A valine on a strand near the target's C-terminus sat at the middle of this site, offering its backbone for strand pairing and its side chain for hydrophobic packing. The target was an Lrp/AsnC family transcriptional regulator from the DPANN group, possibly a single domain of it, and the partner was a 77-residue minibinder. All structures and rankings here were predictions, with no experiment behind them.

Target sequence: MLLNKSAMVMCGCITMKAYVQVSLDSAREKEVLEKLQSLPEVIDVHILFGEWDMIAKIDLPNPEELGSFVIDKIRSLPGVKLTSTMVIAK

Starting binder: SDDDEDELIVMDIENLDPELLAALLGALYILNNDDDPERALAVARRALRLARRAGDERAQEIARQLIRVIRRRMRRS

Computed backbone of the complex, before any changes:
Amino acid sequence: MLLNKSAMVMCGCITMKAYVQVSLDSAREKEVLEKLQSLPEVIDVHILFGEWDMIAKIDLPNPEELGSFVIDKIRSLPGVKLTSTMVIAK
Amino acid sequence: SDDDEDELIVMDIENLDPELLAALLGALYILNNDDDPERALAVARRALRLARRAGDERAQEIARQLIRVIRRRMRRS
């Protein structure tokens, strides 16, 4: 169903999915991309052109884990300047 | 398909008051995972009231968008 790096995804109707746009310090793009791709909760990462540098699709089991993941695992990465999270409403 | 009906809600996770964030995300969770849009609507309306009391215009916009999405879901079910 979904390309999923995490055993935390149980089924499509029990999880919360979001896109996170990420702006970066220019010197760390490769490092941040590789780090994001390594995280089990990150389904896909794409490079963007414009005011945002990357967009990651994430999948987490509940609101608390989604909120803490963005703050603790994405925003905290060295090189990440700003994030904007768009939660999917089905 | 489900993608055609999906909507994206910009959630200011980094800057919202934790109580407001919990309410908004909670309503989304109910909408996405439970077949209980009336409960999701009640939670979203509570979030709107909290946002108004706090004077947080961004949180009010998010809550209004969420209410609109929930009500559209109710009409389609």
């Amino acid at each position: 169903m979904l390309l999923n790096k995490s055993a935390m995804v149980m089924c499509g109707c029990i999880t919360m999915k979001a896109y996170v746009q990420v702006s970066l310090d220019s010197a760390r793009e490769k490092e941040v991309l590789e780090k994001l791709q390594s995280l089990p909760e990150v389904i896909d990462v794409h490079i963007l052109f414009g005011e945002w540098d990357m967009i990651a699709k994430i999948d987490l089991p509940n609101p608390e884990e989604l909120g803490s993941f963005v703050i603790d695992k994405i925003r905290s990465l060295p090189g990440v300047k700003l994030t904007s999270t768009m939660v999917i409403a089905k | 398909s489900d993608d055609d009906e999906d909507e994206l809600i910009v959630m200011d996770i980094e800057n919202l008051d934790p109580e407001l964030l919990a309410a908004l995300l909670g309503a989304l969770y109910i909408l996405n995972n439970d077949d209980d849009p009336e409960r999701a609507l009640a939670v979203a309306r509570r979030a709107l009231r909290l946002a108004r009391r706090a004077g947080d215009e961004r949180a009010q916009e998010i809550a209004r968008q969420l209410i609109r999405v929930i009500r559209r879901r109710m009409r389609r079910s």

At the start, binder Glu7, Ile9 and Met11 made backbone hydrogen bonds with target Ala89, Val87 (that central valine) and Thr85. Binder Ile13 and Glu14 reached a target helix from a loop, and the binder's first helix lay across target Met16, Pro63 and Ala89. Each trial was built on the best design so far, the incumbent.

Trial 1 changed binder glutamate 7 to lysine, leucine 8 to isoleucine and asparagine 32 to serine, and ranked far worse. Leu8 had rested against target Tyr19, Met86 and Ile88, while Asn32 had hydrogen-bonded to the backbone of target Ile88 and Lys90. Serine may have been too short for that job, but no reliable pose emerged to check.

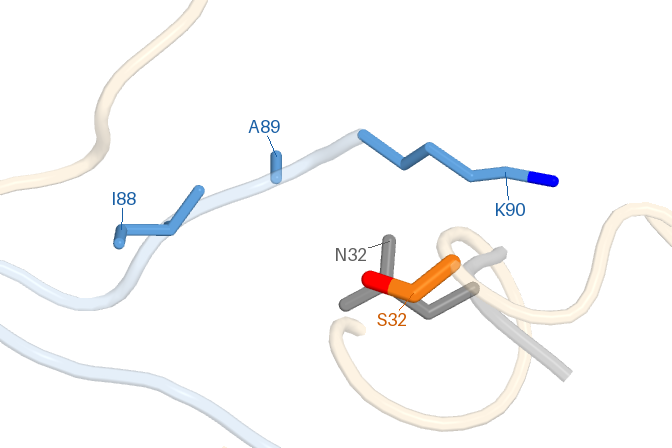
Asparagine 32 to serine beside target Ile88, Ala89 and Lys90, with the old side chain gray, the new one orange and target residues blue. Only one of the repeated predictions is pictured each time, with dashes for its possible hydrogen bonds; the text follows the consensus of the predictions, so the two can differ.

In trial 2, methionine 11 to glutamate, glutamate 14 to aspartate and leucine 25 to isoleucine underperformed badly in silico. Met11 had covered target Val87, Leu25 had touched target Pro63, and Glu14 had formed a salt bridge with target Arg75 and a hydrogen bond to Thr83. The variant could not be placed with confidence; a charge beside Val87 was one plausible cost.

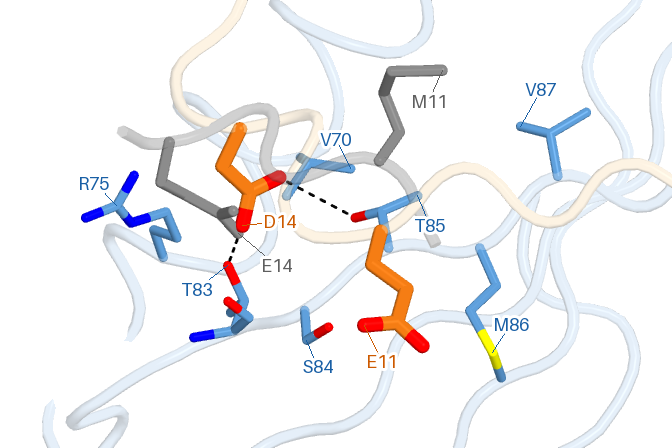
Glutamate 14 to aspartate and methionine 11 to glutamate, near target Arg75, Thr83 and Val87.

Trial 3, leucine 8 to tyrosine with glutamate 14 to leucine, also ranked far worse. Its pose was uncertain, but leucine could not supply the charge that had paired with target Arg75, and tyrosine may have crowded target Tyr19 and Met86.

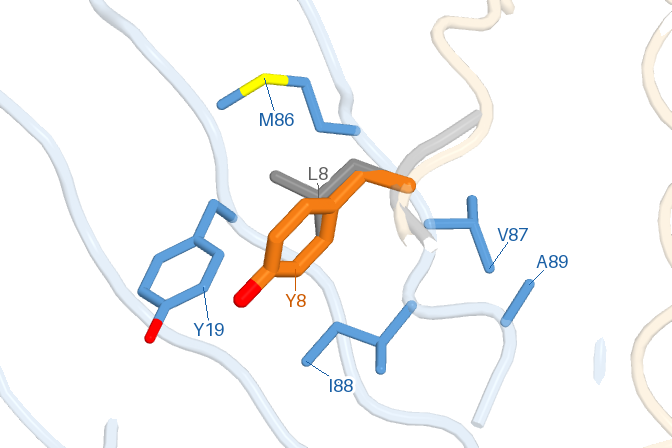
Leucine 8 to tyrosine among target Tyr19, Met86 and Ile88.

Methionine 11 to isoleucine and glutamate 14 to proline put trial 4 far below the incumbent. No dependable complex was predicted. Proline removed the carboxylate that had engaged target Arg75 and Thr83, and might also have distorted the loop.

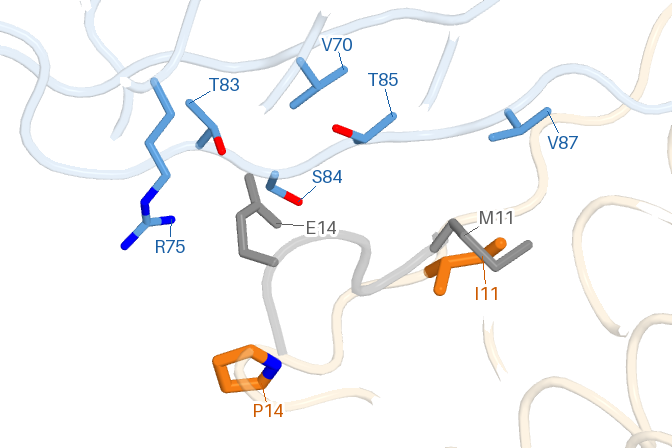
Glutamate 14 to proline and methionine 11 to isoleucine, laid onto the earlier pose beside target Arg75, Thr85 and Val87.

Trial 5 combined glutamate 14 to glutamine with leucine 28 to tryptophan and underperformed by a wide margin. Leu28 had fitted against target Val87 and Ala89, where an indole may have been too bulky, and neutral glutamine could not form a salt bridge. Without a trustworthy pose, either explanation remained open.

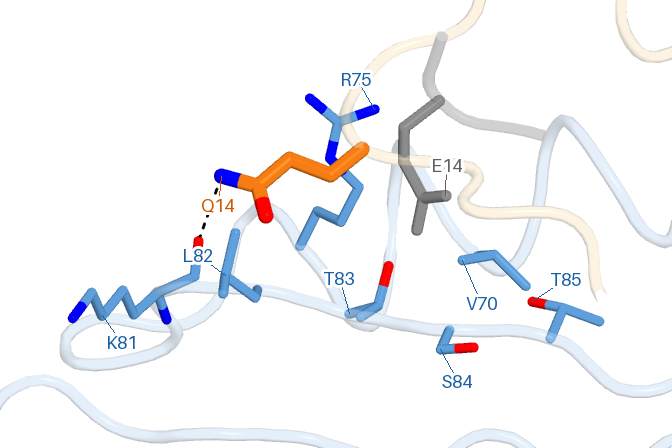
Glutamate 14 to glutamine near target Arg75 and Thr83.

Aspartate 2 to proline, in trial 6, left the ranking essentially unchanged and was not kept. Neither residue made a lasting contact with the target.

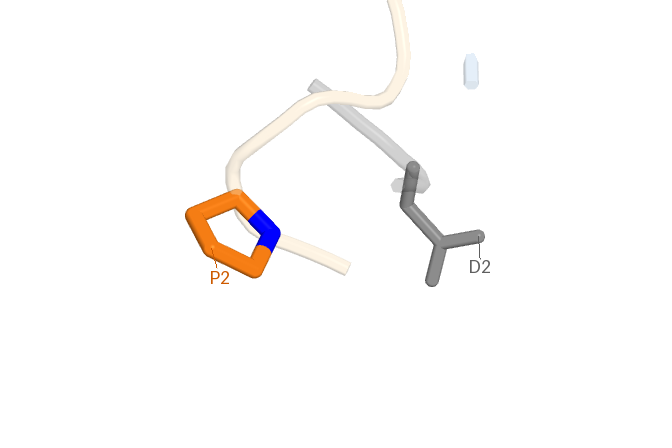
Aspartate 2 to proline, with the old binder laid onto the new pose and no target residue near enough to draw.

With methionine 11 to valine and asparagine 32 to glutamate, trial 7 ranked far worse. The binder's placement became unreliable. Glutamate lacks asparagine's side-chain hydrogen-bond donor, so it may have been a poor partner for the backbone of target Ile88 and Lys90.

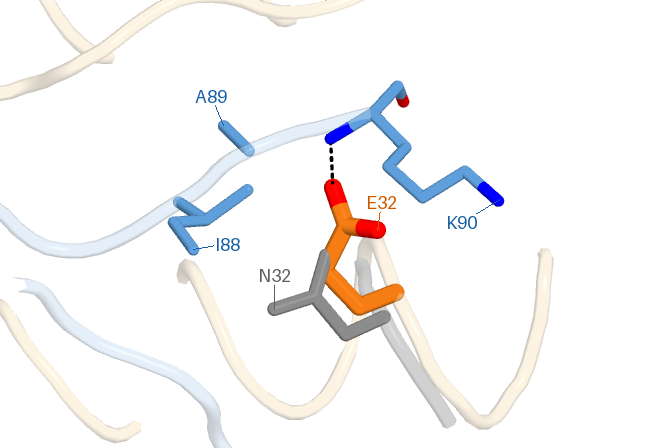
Asparagine 32 to glutamate beside target Ile88, Ala89 and Lys90.

Trial 8 paired leucine 8 to isoleucine with glutamate 14 to aspartate, and ranked worse. Even these conservative mutations left the pose in doubt. Aspartate may have fallen short of target Arg75, or isoleucine's branching may have fitted poorly against target Tyr19 and Met86.

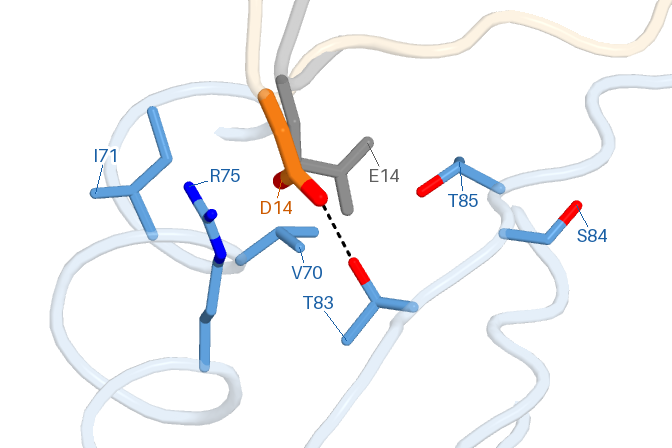
Glutamate 14 to aspartate near target Arg75, Thr83 and Thr85.

The incumbent also outperformed trial 9, glutamate 14 to lysine with asparagine 33 to histidine. Asn33 had leaned on target Ile14 and hydrogen-bonded to the backbone of Thr15. Histidine might have disturbed that geometry, and lysine would be expected to repel target Arg75, though no clear pose was available.

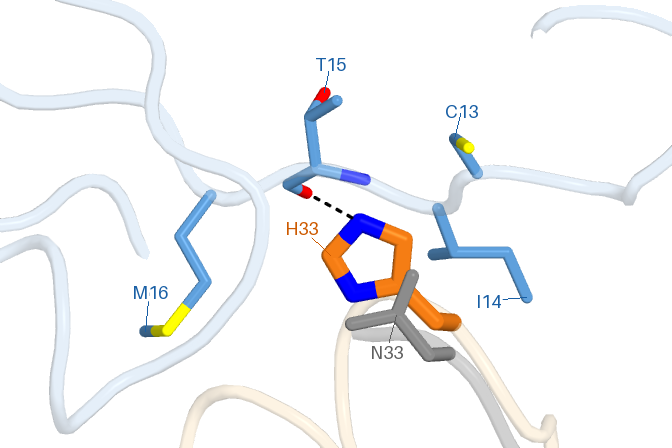
Asparagine 33 to histidine beside target Ile14, Thr15 and Met16.

Trial 10 changed valine 10 to arginine, alanine 22 to leucine and arginine 73 to lysine, and ranked far better, becoming the incumbent. Where Val10 had only grazed the target strand, Arg10 hydrogen-bonded to target Gln21 and Ser84 and lay against Met86, a good use of a long aliphatic stem with a polar tip. Leu22 reached target Pro63 and Glu64, whereas alanine had held no stable contact. Lys73 turned a marginal approach to target Lys90 into packing and a hydrogen bond to its backbone, and binder Leu25 picked up target Met16. The broader interface probably explained the gain, but no single mutation could be credited.

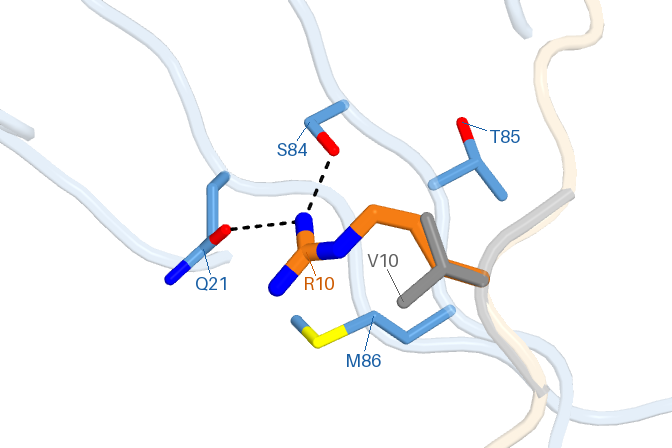
Valine 10 to arginine with target Gln21, Ser84 and Met86.

In trial 11, methionine 11 to valine alone outperformed the incumbent in silico and was carried forward. Valine kept the backbone hydrogen bond with target Thr85 and the packing against Val87, while binder Asp6 lost touch with target Lys90 and binder Leu25 with target Val87. These contacts did not explain the improvement. The result did cast suspicion on Glu32 in trial 7, although the background had since changed.

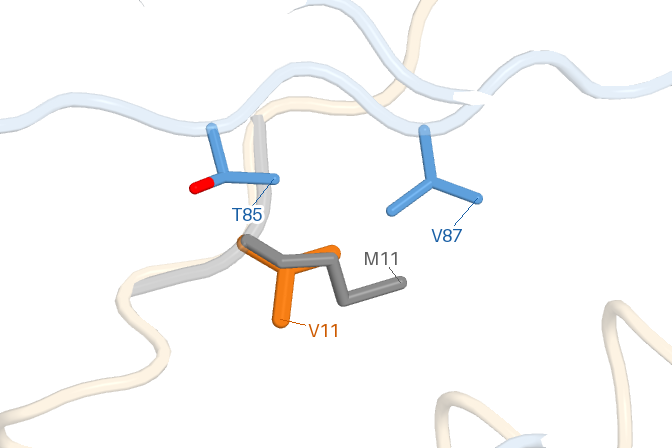
Methionine 11 to valine beside target Thr85 and Val87.

Trial 12, glutamate 7 to serine with leucine 25 to alanine, ranked far worse. Leu25 had nestled among target Met16, Pro63 and Leu66, and the variant had no convincing pose. Because Glu7 had bonded through its backbone, lost hydrophobic bulk at position 25 seemed the likelier cause, though it was not tested alone.

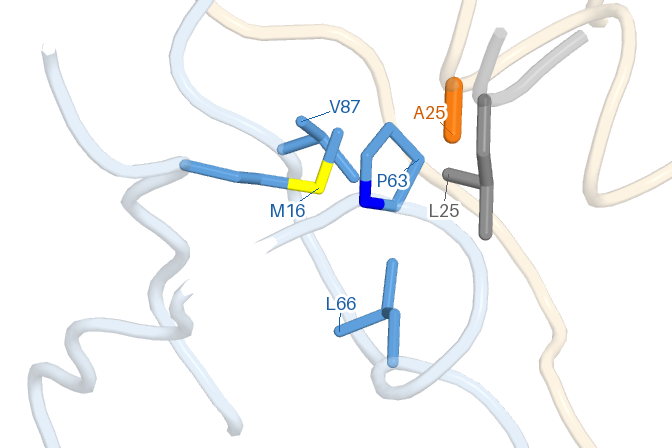
Leucine 25 to alanine among target Met16, Pro63, Leu66 and Val87.

Leucine 8 to asparagine, the sole mutation of trial 13, underperformed heavily. Asparagine still touched target Met86 but gave up Tyr19 and Ile88, and the renewed contact of binder Asp6 with target Lys90 did not compensate. A small polar amide apparently could not cover this hydrophobic patch.

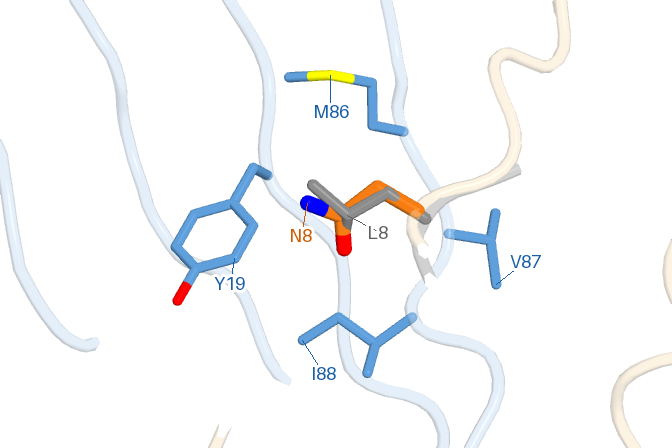
Leucine 8 to asparagine with target Tyr19, Met86 and Ile88.

For trial 14, arginine 10 to proline and isoleucine 13 to leucine gave a far worse ranking. Pro10 lost the hydrogen bonds to target Gln21 and Ser84 and merely brushed the strand. Leu13 kept target Gly67, Val70 and Thr85 but exchanged Ile71 for Leu66. Binder Asp6 regained target Lys90, yet binder Ile9 came away from target Ala89, and binder Leu22 from target Pro63 and Glu64. Proline suits strands poorly, but either mutation could have shifted the binder.

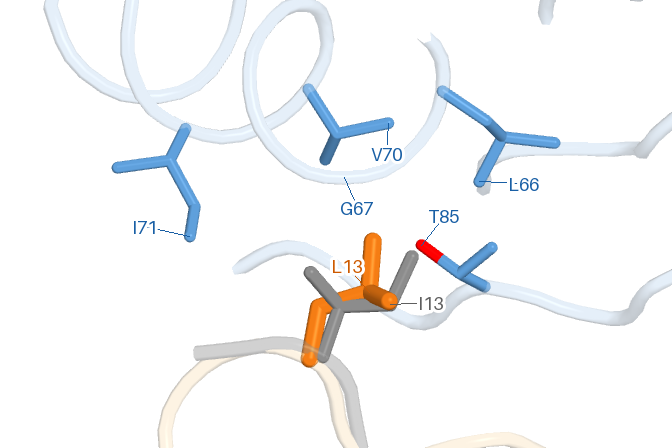
Isoleucine 13 to leucine near target Leu66, Gly67, Val70 and Ile71.

Trial 15 introduced aspartate 6 to glutamate and leucine 28 to isoleucine; it ranked better, and both were kept. The longer Glu6 retained target Ile88 and also reached Lys90. Ile28 added target Met16 to the Val87 and Ala89 that leucine had covered. Either extension may have helped.

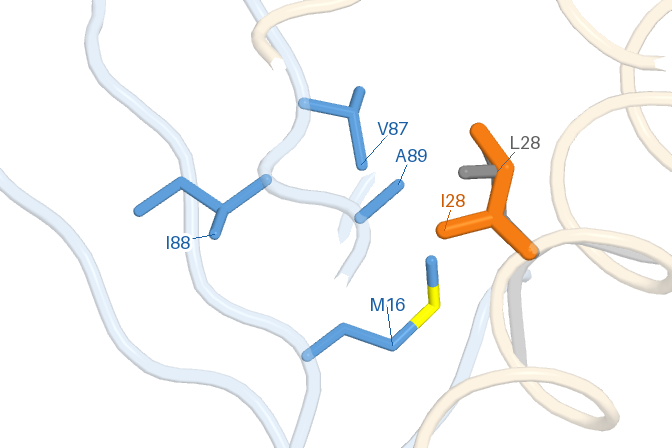
Leucine 28 to isoleucine with target Met16, Val87 and Ala89.

Tyrosine 29 to phenylalanine, in trial 16, ranked about level with the incumbent, which stayed in place. Both rings contacted target Ile14, Met16, Asn62 and Pro63, suggesting that the hydroxyl contributed little.

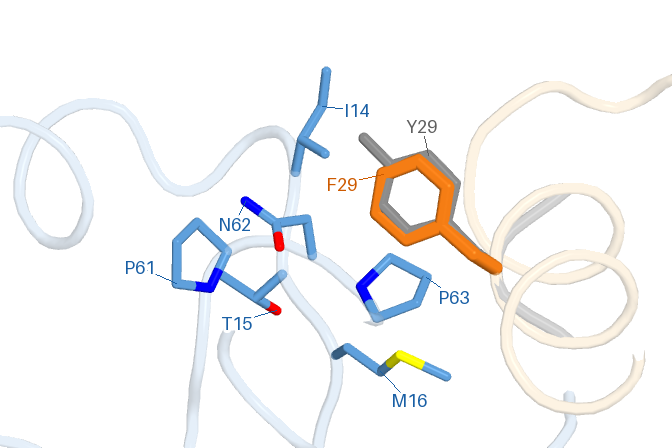
Tyrosine 29 to phenylalanine among target Ile14, Met16, Asn62 and Pro63.

The best design overall came from trial 15 and carried Glu6, Arg10, Val11, Leu22, Ile28 and Lys73. It ranked far better than the start, with a confidently predicted interface.

Final binder: SDDDEEELIRVDIENLDPELLLALLGAIYILNNDDDPERALAVARRALRLARRAGDERAQEIARQLIRVIRRKMRRS

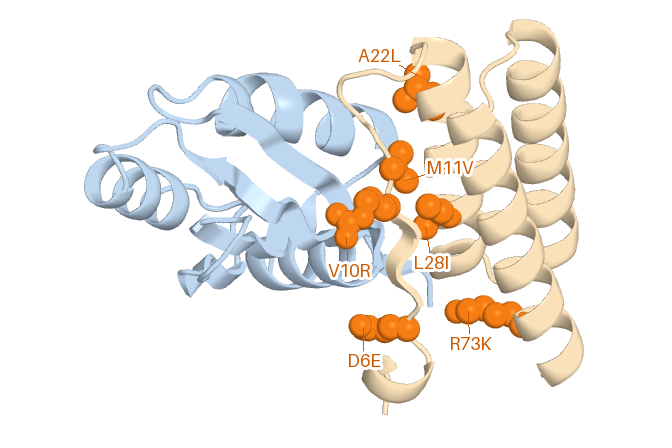
The whole final complex, with the target pale blue, the binder pale orange and side chains that differ from the start as orange spheres.

The predictions favored a binder that paired its backbone at positions 7, 9 and 11 with target Ala89, Val87 and Thr85, and surrounded that pairing with fitted hydrophobic side chains. The clearest preferences were leucine at 8, against target Tyr19, Met86 and Ile88, and valine over methionine at 11. The best design also set Ile13 against the target helix, with aliphatic residues at 22, 25 and 28 and an aromatic ring at 29 over the surface around target Met16, Pro63 and Val87.

Around that core, the favored design used long charged side chains: Arg10 toward target Gln21 and Ser84, Glu14 toward target Arg75, and Glu6 and Lys73 beside target Lys90. Asparagines at 32 and 33 bonded to the target backbone. The predictions argued most directly against a small polar residue at 8. On the weaker evidence of combined mutations, they also disfavored replacing Glu14 or either asparagine, or placing proline at 10, a charge at 11, alanine at 25 or tryptophan at 28.